Side-chain swaps in a minibinder against a probable molybdenum cofactor guanylyltransferase

The target, a probable molybdenum cofactor guanylyltransferase from unclassified Acidobacteriota: MSTAHDKPPRGSFGPQQRSGPAVASARLTTNGSISWTAAILAGGQARRLGGIDKSALVVGTSSILERQLSLLRGLTPHILIVASDRSPVRTGEIRVVADRIAGAGALGGLYTALMDAPTEQVLVIGCDMPFLDAPFLTYLMERGRDADAAVPRDARGRHPLCASYARRIAGHLHDCIMAGNLRVGDALLDLAVRELGPDELAPFNRDGRLLLNINTPDDYARARA

The starting binder, 86 residues long: MKMTKEEFFKRAKELSDIIFETPDKDFDFDEAAKKLKDLFESFKKSHPEEISEPIDKRYEEVINKGKSKESLFFFIILLLLKYPPP

Co-folded model of the target and the binder:
């Protein structure tokens, strides 16, 4: 299922909604299925850990990229991988696209994801987060409906590379890049951002690993335990 | 035999398309795994310095464990991402 016809009532949020139309007697037909694109940012220096491509690191029985693709395949038919310096390629439901603006770091990747997404709402995740799960991502995308962005914050801070974004903000991101302002966090300061704080995340983050980024060899060692 | 990165990419994409297009009921894991093995080993022989330990370890797992169509497909996507044509 790629879309739903409905928005759930406030306070009765459920993750099963994305598998098909909302199944509530009061909501037989809605404003249409909410469909969103998932984009994995796999380009630039952010994907590397000591010269090793983070997306290839094995956690449990599969690489981070494979874990993310398996997860996203169950949530949306619209999957992008944003990578540097290459011609676009498509295989199956997966599209690999190149950064539209060279040298713009993670903000450039975010911009590219928004420009190449076939939907207004876009989930953007970094290729270094092995423990994301379907209940959380479903919740995040519901919370991000109608917002410029929805960004979780845990004890380590905000995670703008695990967040919902509206495609409509792409022009703003472009302006930031052209002005030389390449920090994703700074680009979000002028936008209507919903922050999902630690209390809101607690039901999804019981072992503290949900939003773990693998940035160091120690992070990788802990993720493999 | 020396395989170029362009030839590797072309053949990897062709294999990923075949795997995706083959219905689960018709999918022969051992046949697909053999094709991936022939392709990857040829590439590794031609470009041994391009193959990192994580890639090589994951390759061995995908070929020898689990017998998952999905694992073959996503591993090839990782290869397409990692080894683009020049």
């Amino acid at each position: 299922m790629s879309t739903a016809h409905d928005k759930p009532p406030r306070g009765s949020f459920g993750p099963q909604q994305r598998s098909g139309p909302a199944v509530a007697s009061a909501r037989l037909t809605t404003n249409g299925s909410i469909s969103w694109t998932a984009a994995i940012l796999a380009g630039g220096q952010a994907r590397r850990l000591g010269g090793i491509d983070k997306s290839a690191l094995v956690v449990g029985t599969s690489s981070i990229l494979e874990r993310q693709l398996s997860l996203l395949r169950g949530l949306t038919p619209h999957i992008l991988i944003v990578a540097s310096d290459r011609s676009p390629v498509r295989t199956g439901e997966i599209r690999v696209v190149a950064d539209r603006i060279a040298g713009a770091g993670a903000l450039g990747g975010l911009y590219t994801a928004l420009m190449d997404a076939p939907t207004e709402q876009v989930l953007v995740i970094g290729c270094d987060m092995p423990f994301l799960d379907a209940p959380f991502l479903t919740y995040l995308m519901e919370r991000g409906r109608d917002a410029d962005a929805a960004v979780p914050r845990d004890a380590r801070g905000r995670h703008p590379l695990c967040a919902s974004y509206a495609r409509r903000i792409a022009g703003h991101l472009h302006d930031c890049i052209m002005a030389g302002n390449l920090r994703v966090g700074d680009a979000l300061l002028d936008l209507a951002v919903r922050e999902l704080g630690p209390d809101e995340l607690a039901p999804f983050n019981r072992d503290g690993r949900l939003l773990l980024n693998i940035n160091t060899p120690d992070d990788y060692a802990r993720a493999r335990a | 035999m020396k395989m170029t990165k362009e030839e590797f990419f072309k053949r990897a994409k062709e294999l990923s398309d075949i795997i995706f297009e083959t219905p689960d009921k018709d999918f022969d894991f051992d046949e697909a795994a053999k094709k991936l093995k022939d392709l990857f080993e040829s590439f590794k022989k031609s470009h041994p310095e391009e193959i990192s330990e994580p890639i090589d370890k994951r390759y061995e797992e995908v070929i020898n464990k689990g017998k998952s169509k999905e694992s073959l497909f996503f591993f090839i996507i990782l290869l397409l991402l990692k080894y683009p044509p020049p």

The site combines the target's nonpolar A56, L65, L69, I81 and I94 with its charged E66, R73 and R86. The binder's fourth helix lies across these residues, helped by the third, while the first helix meets the target's V89 to G92.

All structures and binding effects here are model predictions, and experiments might tell a different story. Each round makes its swaps in the parent, the best binder so far.

Problem 1. Binder R58, in the third helix, forms a salt bridge with target E66, and binder L81, in the fourth, rests against target A42 and I81. What does R58I/L81H do?

Solution. Computed binding goes down sharply, and the parent stays. The variant has no reliable predicted placement on the target. Removing a charge pair and putting polar histidine on a nonpolar patch could each be responsible.

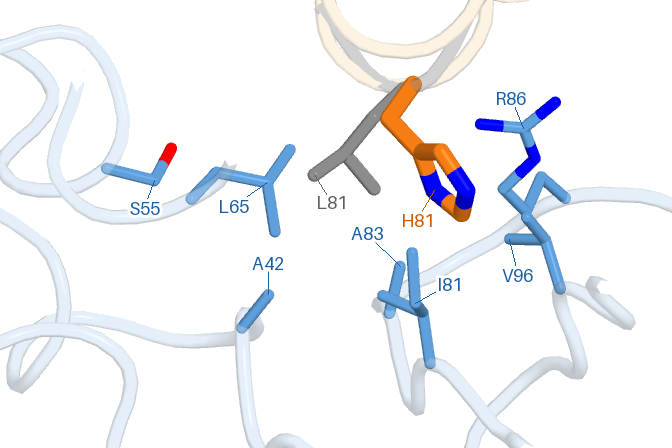
L81H laid onto the parent's pose, with the old side chain gray, the new one orange and target residues, including A42, L65 and I81, blue. These views use one predicted model apiece and draw its polar contacts as dashes; the text goes by what most predictions agree on, which may be fewer bonds.

Problem 2. Binder F74, in the fourth helix, lies against target E66, L69, S70 and R73, while P84, in the binder's tail, touches target R86. How does F74R/P84R fare?

Solution. The pair sends computed binding far down and is dropped. No dependable pose emerges, so the new contacts are unknown. Each swap would bring a positive charge near a target arginine, making repulsion plausible at either position.

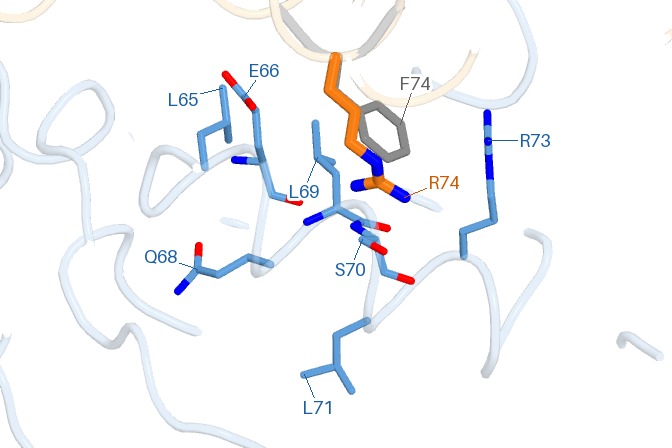
F74R laid onto the parent's pose, with target E66, L69, S70 and R73.

Problem 3. What if the same binder F74, lying along the target helix from E66 to R73, is changed alone, as F74L?

Solution. Computed binding goes up a great deal, and this design becomes the parent. Leucine still meets target E66, L69 and S70, while the binder's neighboring F73 takes over the contact with target R73. A smaller nonpolar side chain probably lets the helices fit together more comfortably.

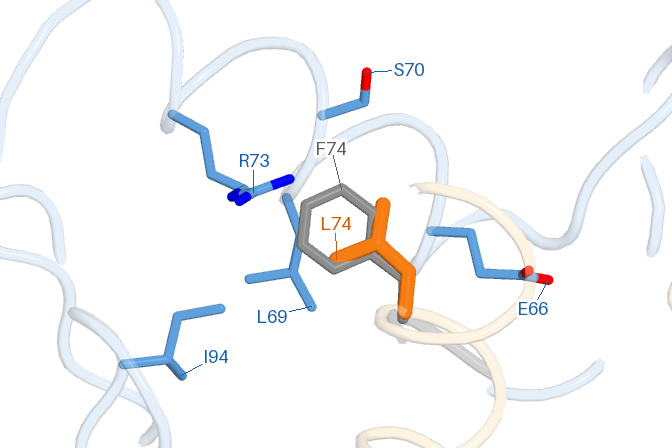
F74L with target E66, L69, S70, R73 and I94.

Problem 4. Binder L81 touches target I81 and hydrogen-bonds through its backbone to target R86. The binder's last residue, P86, has no lasting contact. What follows from L81V/P86N?

Solution. Computed binding goes up, and both swaps are carried forward. Valine nestles against target L65, I81 and V96, and binder F73 now reaches target I94. The compact side chain may suit this nonpolar patch, though a contribution from N86, which still has no regular partner, cannot be excluded.

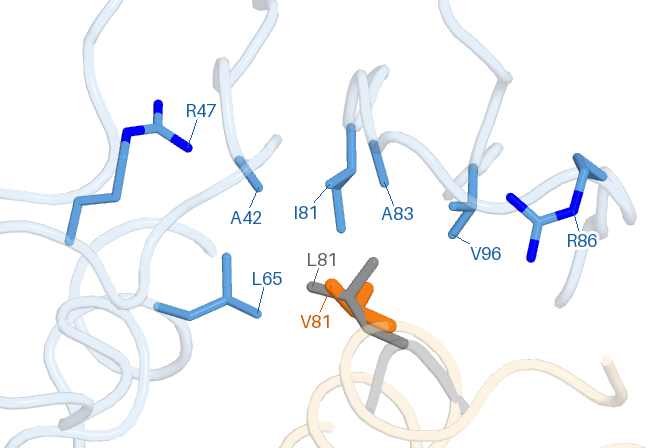
L81V among target residues including L65, I81, R86 and V96.

Problem 5. In the binder's fourth helix, E70 hydrogen-bonds to target S70 and pairs with target R73, while L78 sits against target A56 and L65. What is the effect of E70D/L78Y?

Solution. Computed binding goes down steeply, so neither swap is kept. Aspartate holds the salt bridge but loses the hydrogen bond, and tyrosine keeps target A56 but loses L65. The acid may be too short, the ring too bulky, or both.

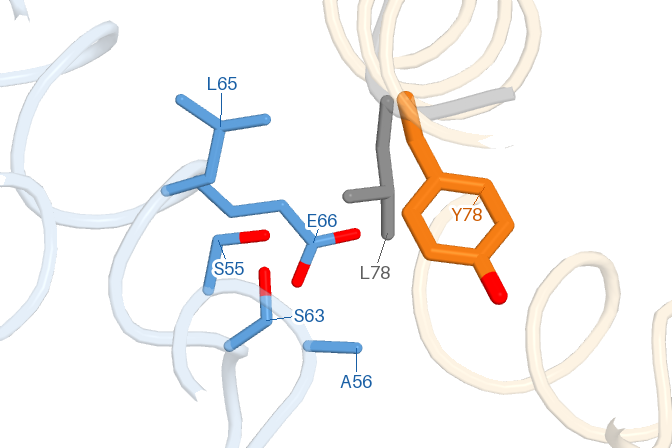
L78Y with target S55, A56, S63, L65 and E66.

Problem 6. Binder E61, in the third helix, grazes target T61, and binder F73, in the fourth, covers target R73, T91 and I94. Where does E61Q/F73L lead?

Solution. The parent stands, as computed binding goes down by a wide margin. Glutamine grazes T61 as before, but leucine only brushes target R73 and T91, and binder S16 and I77 stop packing against T91. Loss of the broad ring is the likelier cause, although the swaps are not tested separately.

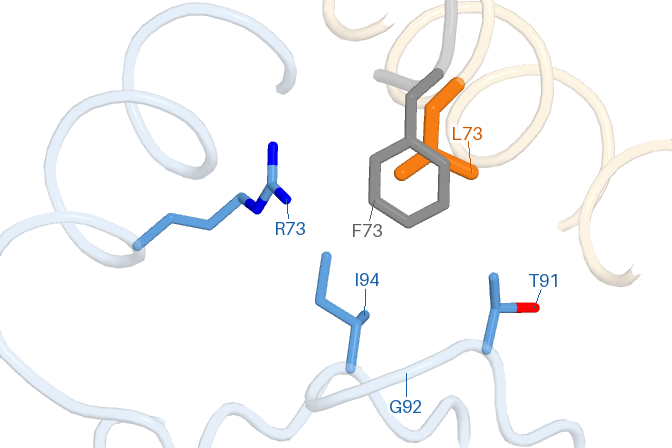
F73L with target R73, T91, G92 and I94.

Problem 7. In the current parent, the tail residue P84 leans on target D85. What happens with P84Q?

Solution. Computed binding goes down, and proline stays. Glutamine lies against target R86, bonds to it through the binder backbone, and hydrogen-bonds to the backbone of target S87. These contacts do not explain the decline; perhaps proline's rigidity helps keep the tail in order.

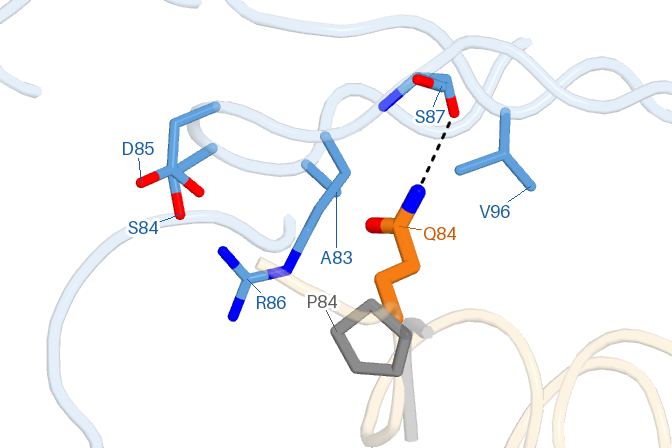
P84Q near target residues including D85, R86 and S87.

Problem 8. Binder K82, late in the fourth helix, makes a salt bridge with target D53. What does K82I bring?

Solution. This swap takes computed binding up and joins the parent. Isoleucine rests against D53, while binder P54 gains contact with target I52 and binder R58 with target T61. An exposed salt bridge is often worth little in water, so closer packing may more than repay its loss.

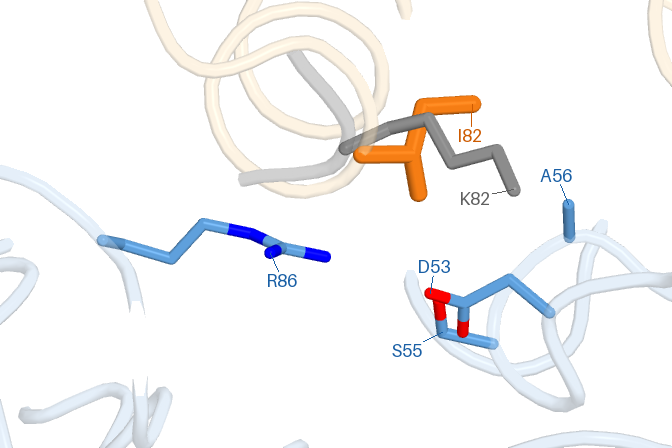
K82I with target D53, S55, A56 and R86.

Problem 9. Binder L78 now contacts target S55, A56 and L65. How does L78F compare?

Solution. Computed binding goes down, leaving leucine in place. The ring keeps those partners and adds target S63, and the backbone of binder L80 bonds to target R86. However, binder P54 and P85 lose target I52 and S87, respectively. An aromatic ring here may push the binder out of its seat, which would also fit the tyrosine round.

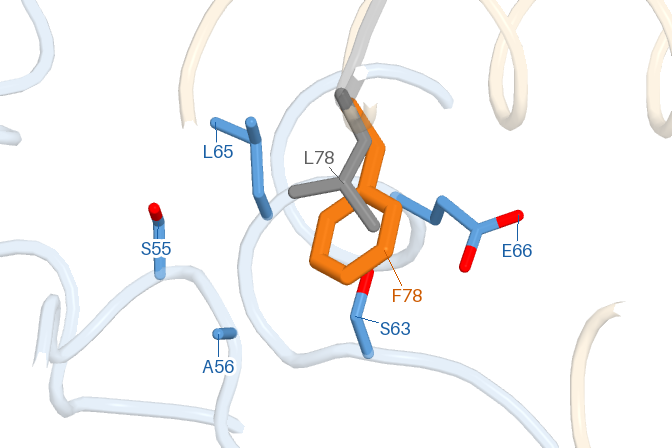
L78F with target S55, A56, S63, L65 and E66.

Problem 10. Binder E61 now rests on target T61, and L80, in the binder's fourth helix, just reaches target T91. What comes of E61Q/L80K?

Solution. Computed binding goes down heavily, and the pair is discarded. Glutamine only skims T61. Lysine hydrogen-bonds to T91, but binder S16 loses its own bond there, and binder I77 and P85 part from target I94 and S87. Lysine may be displacing an established partner, though the blame cannot be divided with certainty.

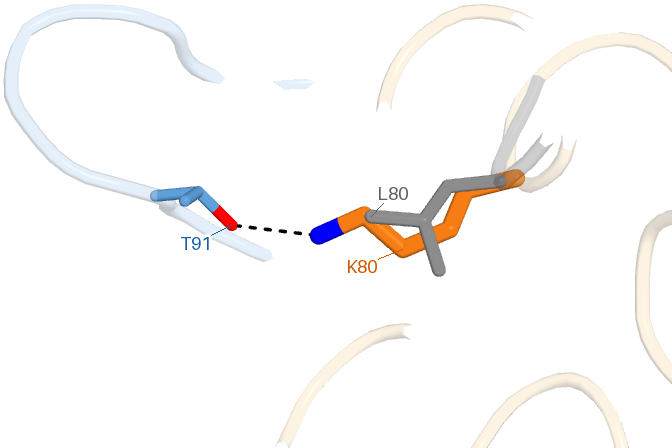
L80K beside target T91.

Problem 11. Binder D30, in the second helix, makes no consistent contact with the target. Which way does D30E move things?

Solution. Computed binding holds about level, and the parent is retained. Glutamate finds no steady partner either, so the swap presumably just preserves a charge away from the interface.

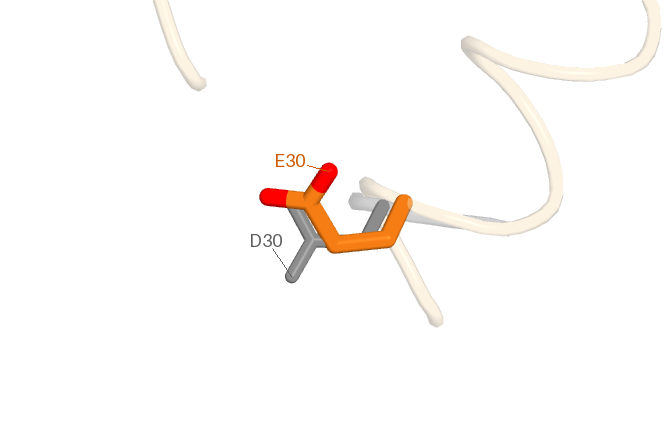
D30E, with no target residue close enough to draw.

Problem 12. Binder S16, in the first helix, both touches and hydrogen-bonds to target T91. What is the result of S16A?

Solution. With alanine, computed binding goes down, so serine is kept. The contact with T91 survives without its hydrogen bond, and binder P85 loses target S87. Since alanine lacks only the hydroxyl, that bond appears to matter.

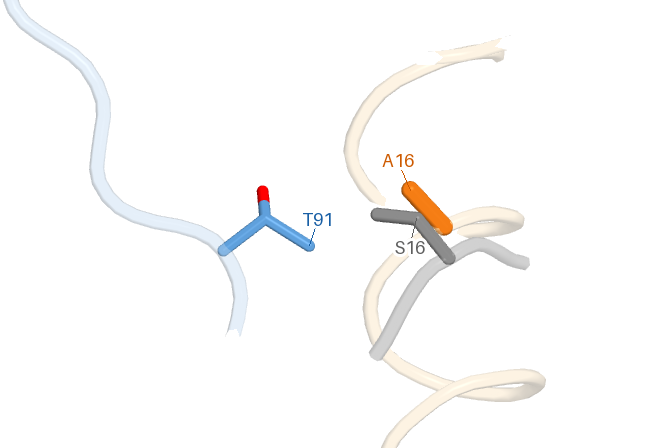
S16A beside target T91.

Problem 13. Binder E70 forms a salt bridge with target R73. How does the design respond to E70R?

Solution. Computed binding goes down, and the swap is set aside. Arginine hydrogen-bonds to target S70 but brings its positive charge close to R73. Trading attraction for repulsion probably costs more than the bond returns.

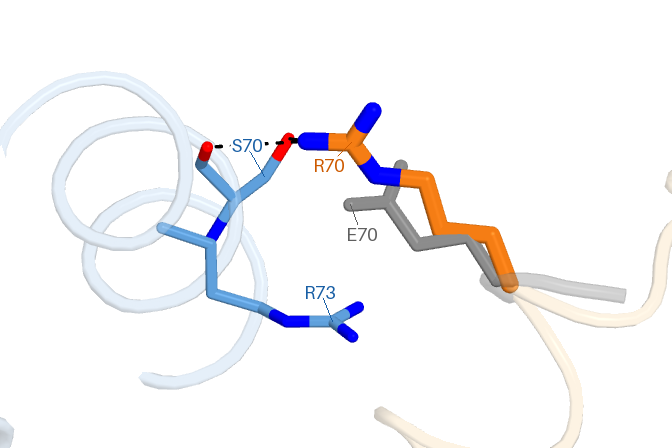
E70R with target S70 and R73.

Problem 14. Binder P54, in the third helix, lies against target I52. What does P54Q do?

Solution. There is little change in computed binding, and the parent stays. Glutamine gives up I52 for hydrogen bonds to target Y220 and the backbone of target V58. The gain and the loss may roughly cancel.

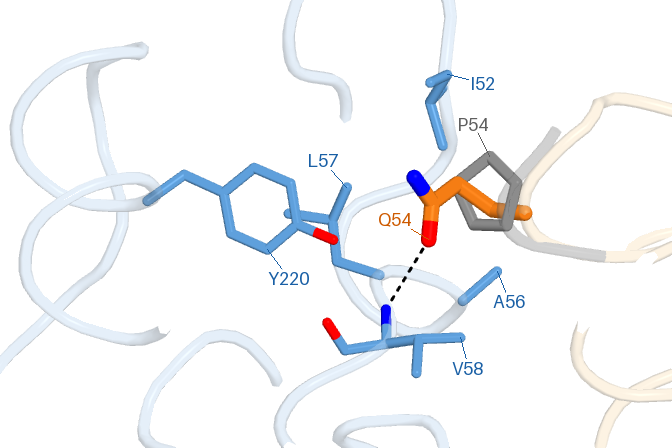
P54Q with target I52, A56, L57, V58 and Y220.

Problem 15. Binder E61 still sits against target T61. What follows from E61A?

Solution. Computed binding stays about the same, and the swap is not adopted. Alanine has no regular contact, and binder R58 also stops packing against T61. This packing seems dispensable, which points toward F73L and L80K as the main liabilities in the rounds with E61Q, without proving it.

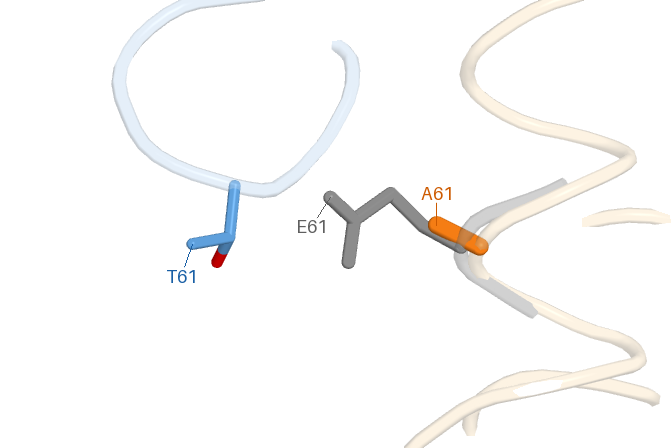
E61A beside target T61.

Problem 16. Binder I77, in the fourth helix, meets target L69, T91 and I94. How does I77V fare?

Solution. Computed binding is essentially unchanged, so isoleucine remains. Valine keeps L69 and I94 but loses T91, while binder F73 gains target I94. Binder P84 shifts from target R86 to D85, and binder V81 loses its backbone bond to R86. Neighboring residues may be making up for the missing methyl group.

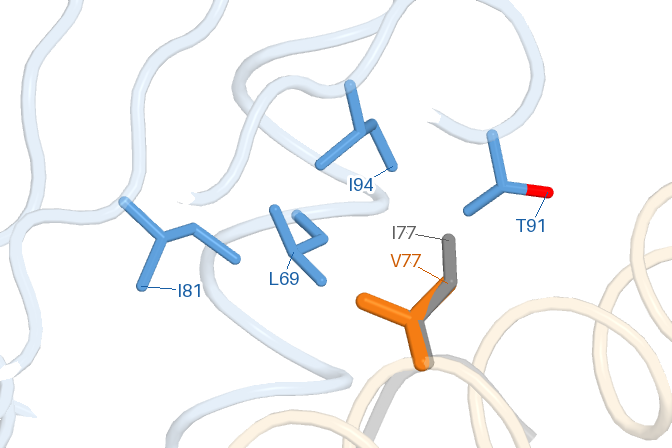
I77V with target L69, I81, T91 and I94.

The best design overall carries F74L/L81V/K82I/P86N, and its computed binding is far above that of the start: MKMTKEEFFKRAKELSDIIFETPDKDFDFDEAAKKLKDLFESFKKSHPEEISEPIDKRYEEVINKGKSKESLFLFIILLLVIYPPN

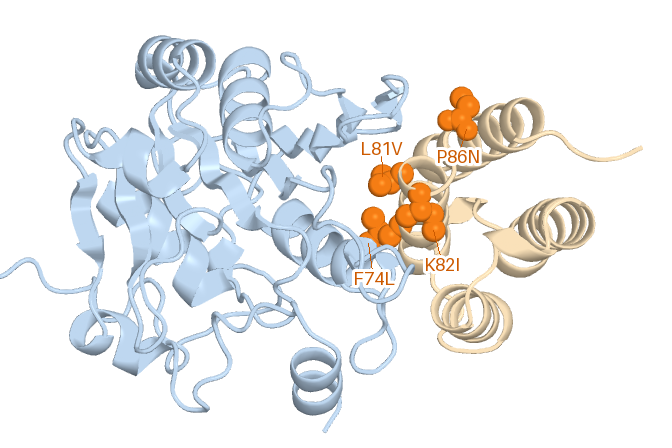
The whole final complex, with the target pale blue, the binder pale orange and the side chains that differ from the start as orange spheres.

Against this target, the predictions favor a fourth helix with a nonpolar face of well-matched sizes. On the binder, that means leucine over phenylalanine at 74 and 78, isoleucine or valine at 77, and isoleucine over lysine at 82. Valine at 81 and phenylalanine at 73 also look favorable, though the evidence comes from paired swaps.

Around that face, the predictions favor binder S16 bonding to target T91, binder E70 opposite target R73, proline at binder position 84, and probably binder R58 opposite target E66. Binder positions 30, 54 and 61 tolerate the single swaps tried. The changes to avoid are aromatic bulk at 78, positive charge facing target R73 and, less certainly, polar or charged side chains at 80 and 81. A new hydrogen bond is no guarantee of better computed binding when it comes at the cost of packing or charge pairing.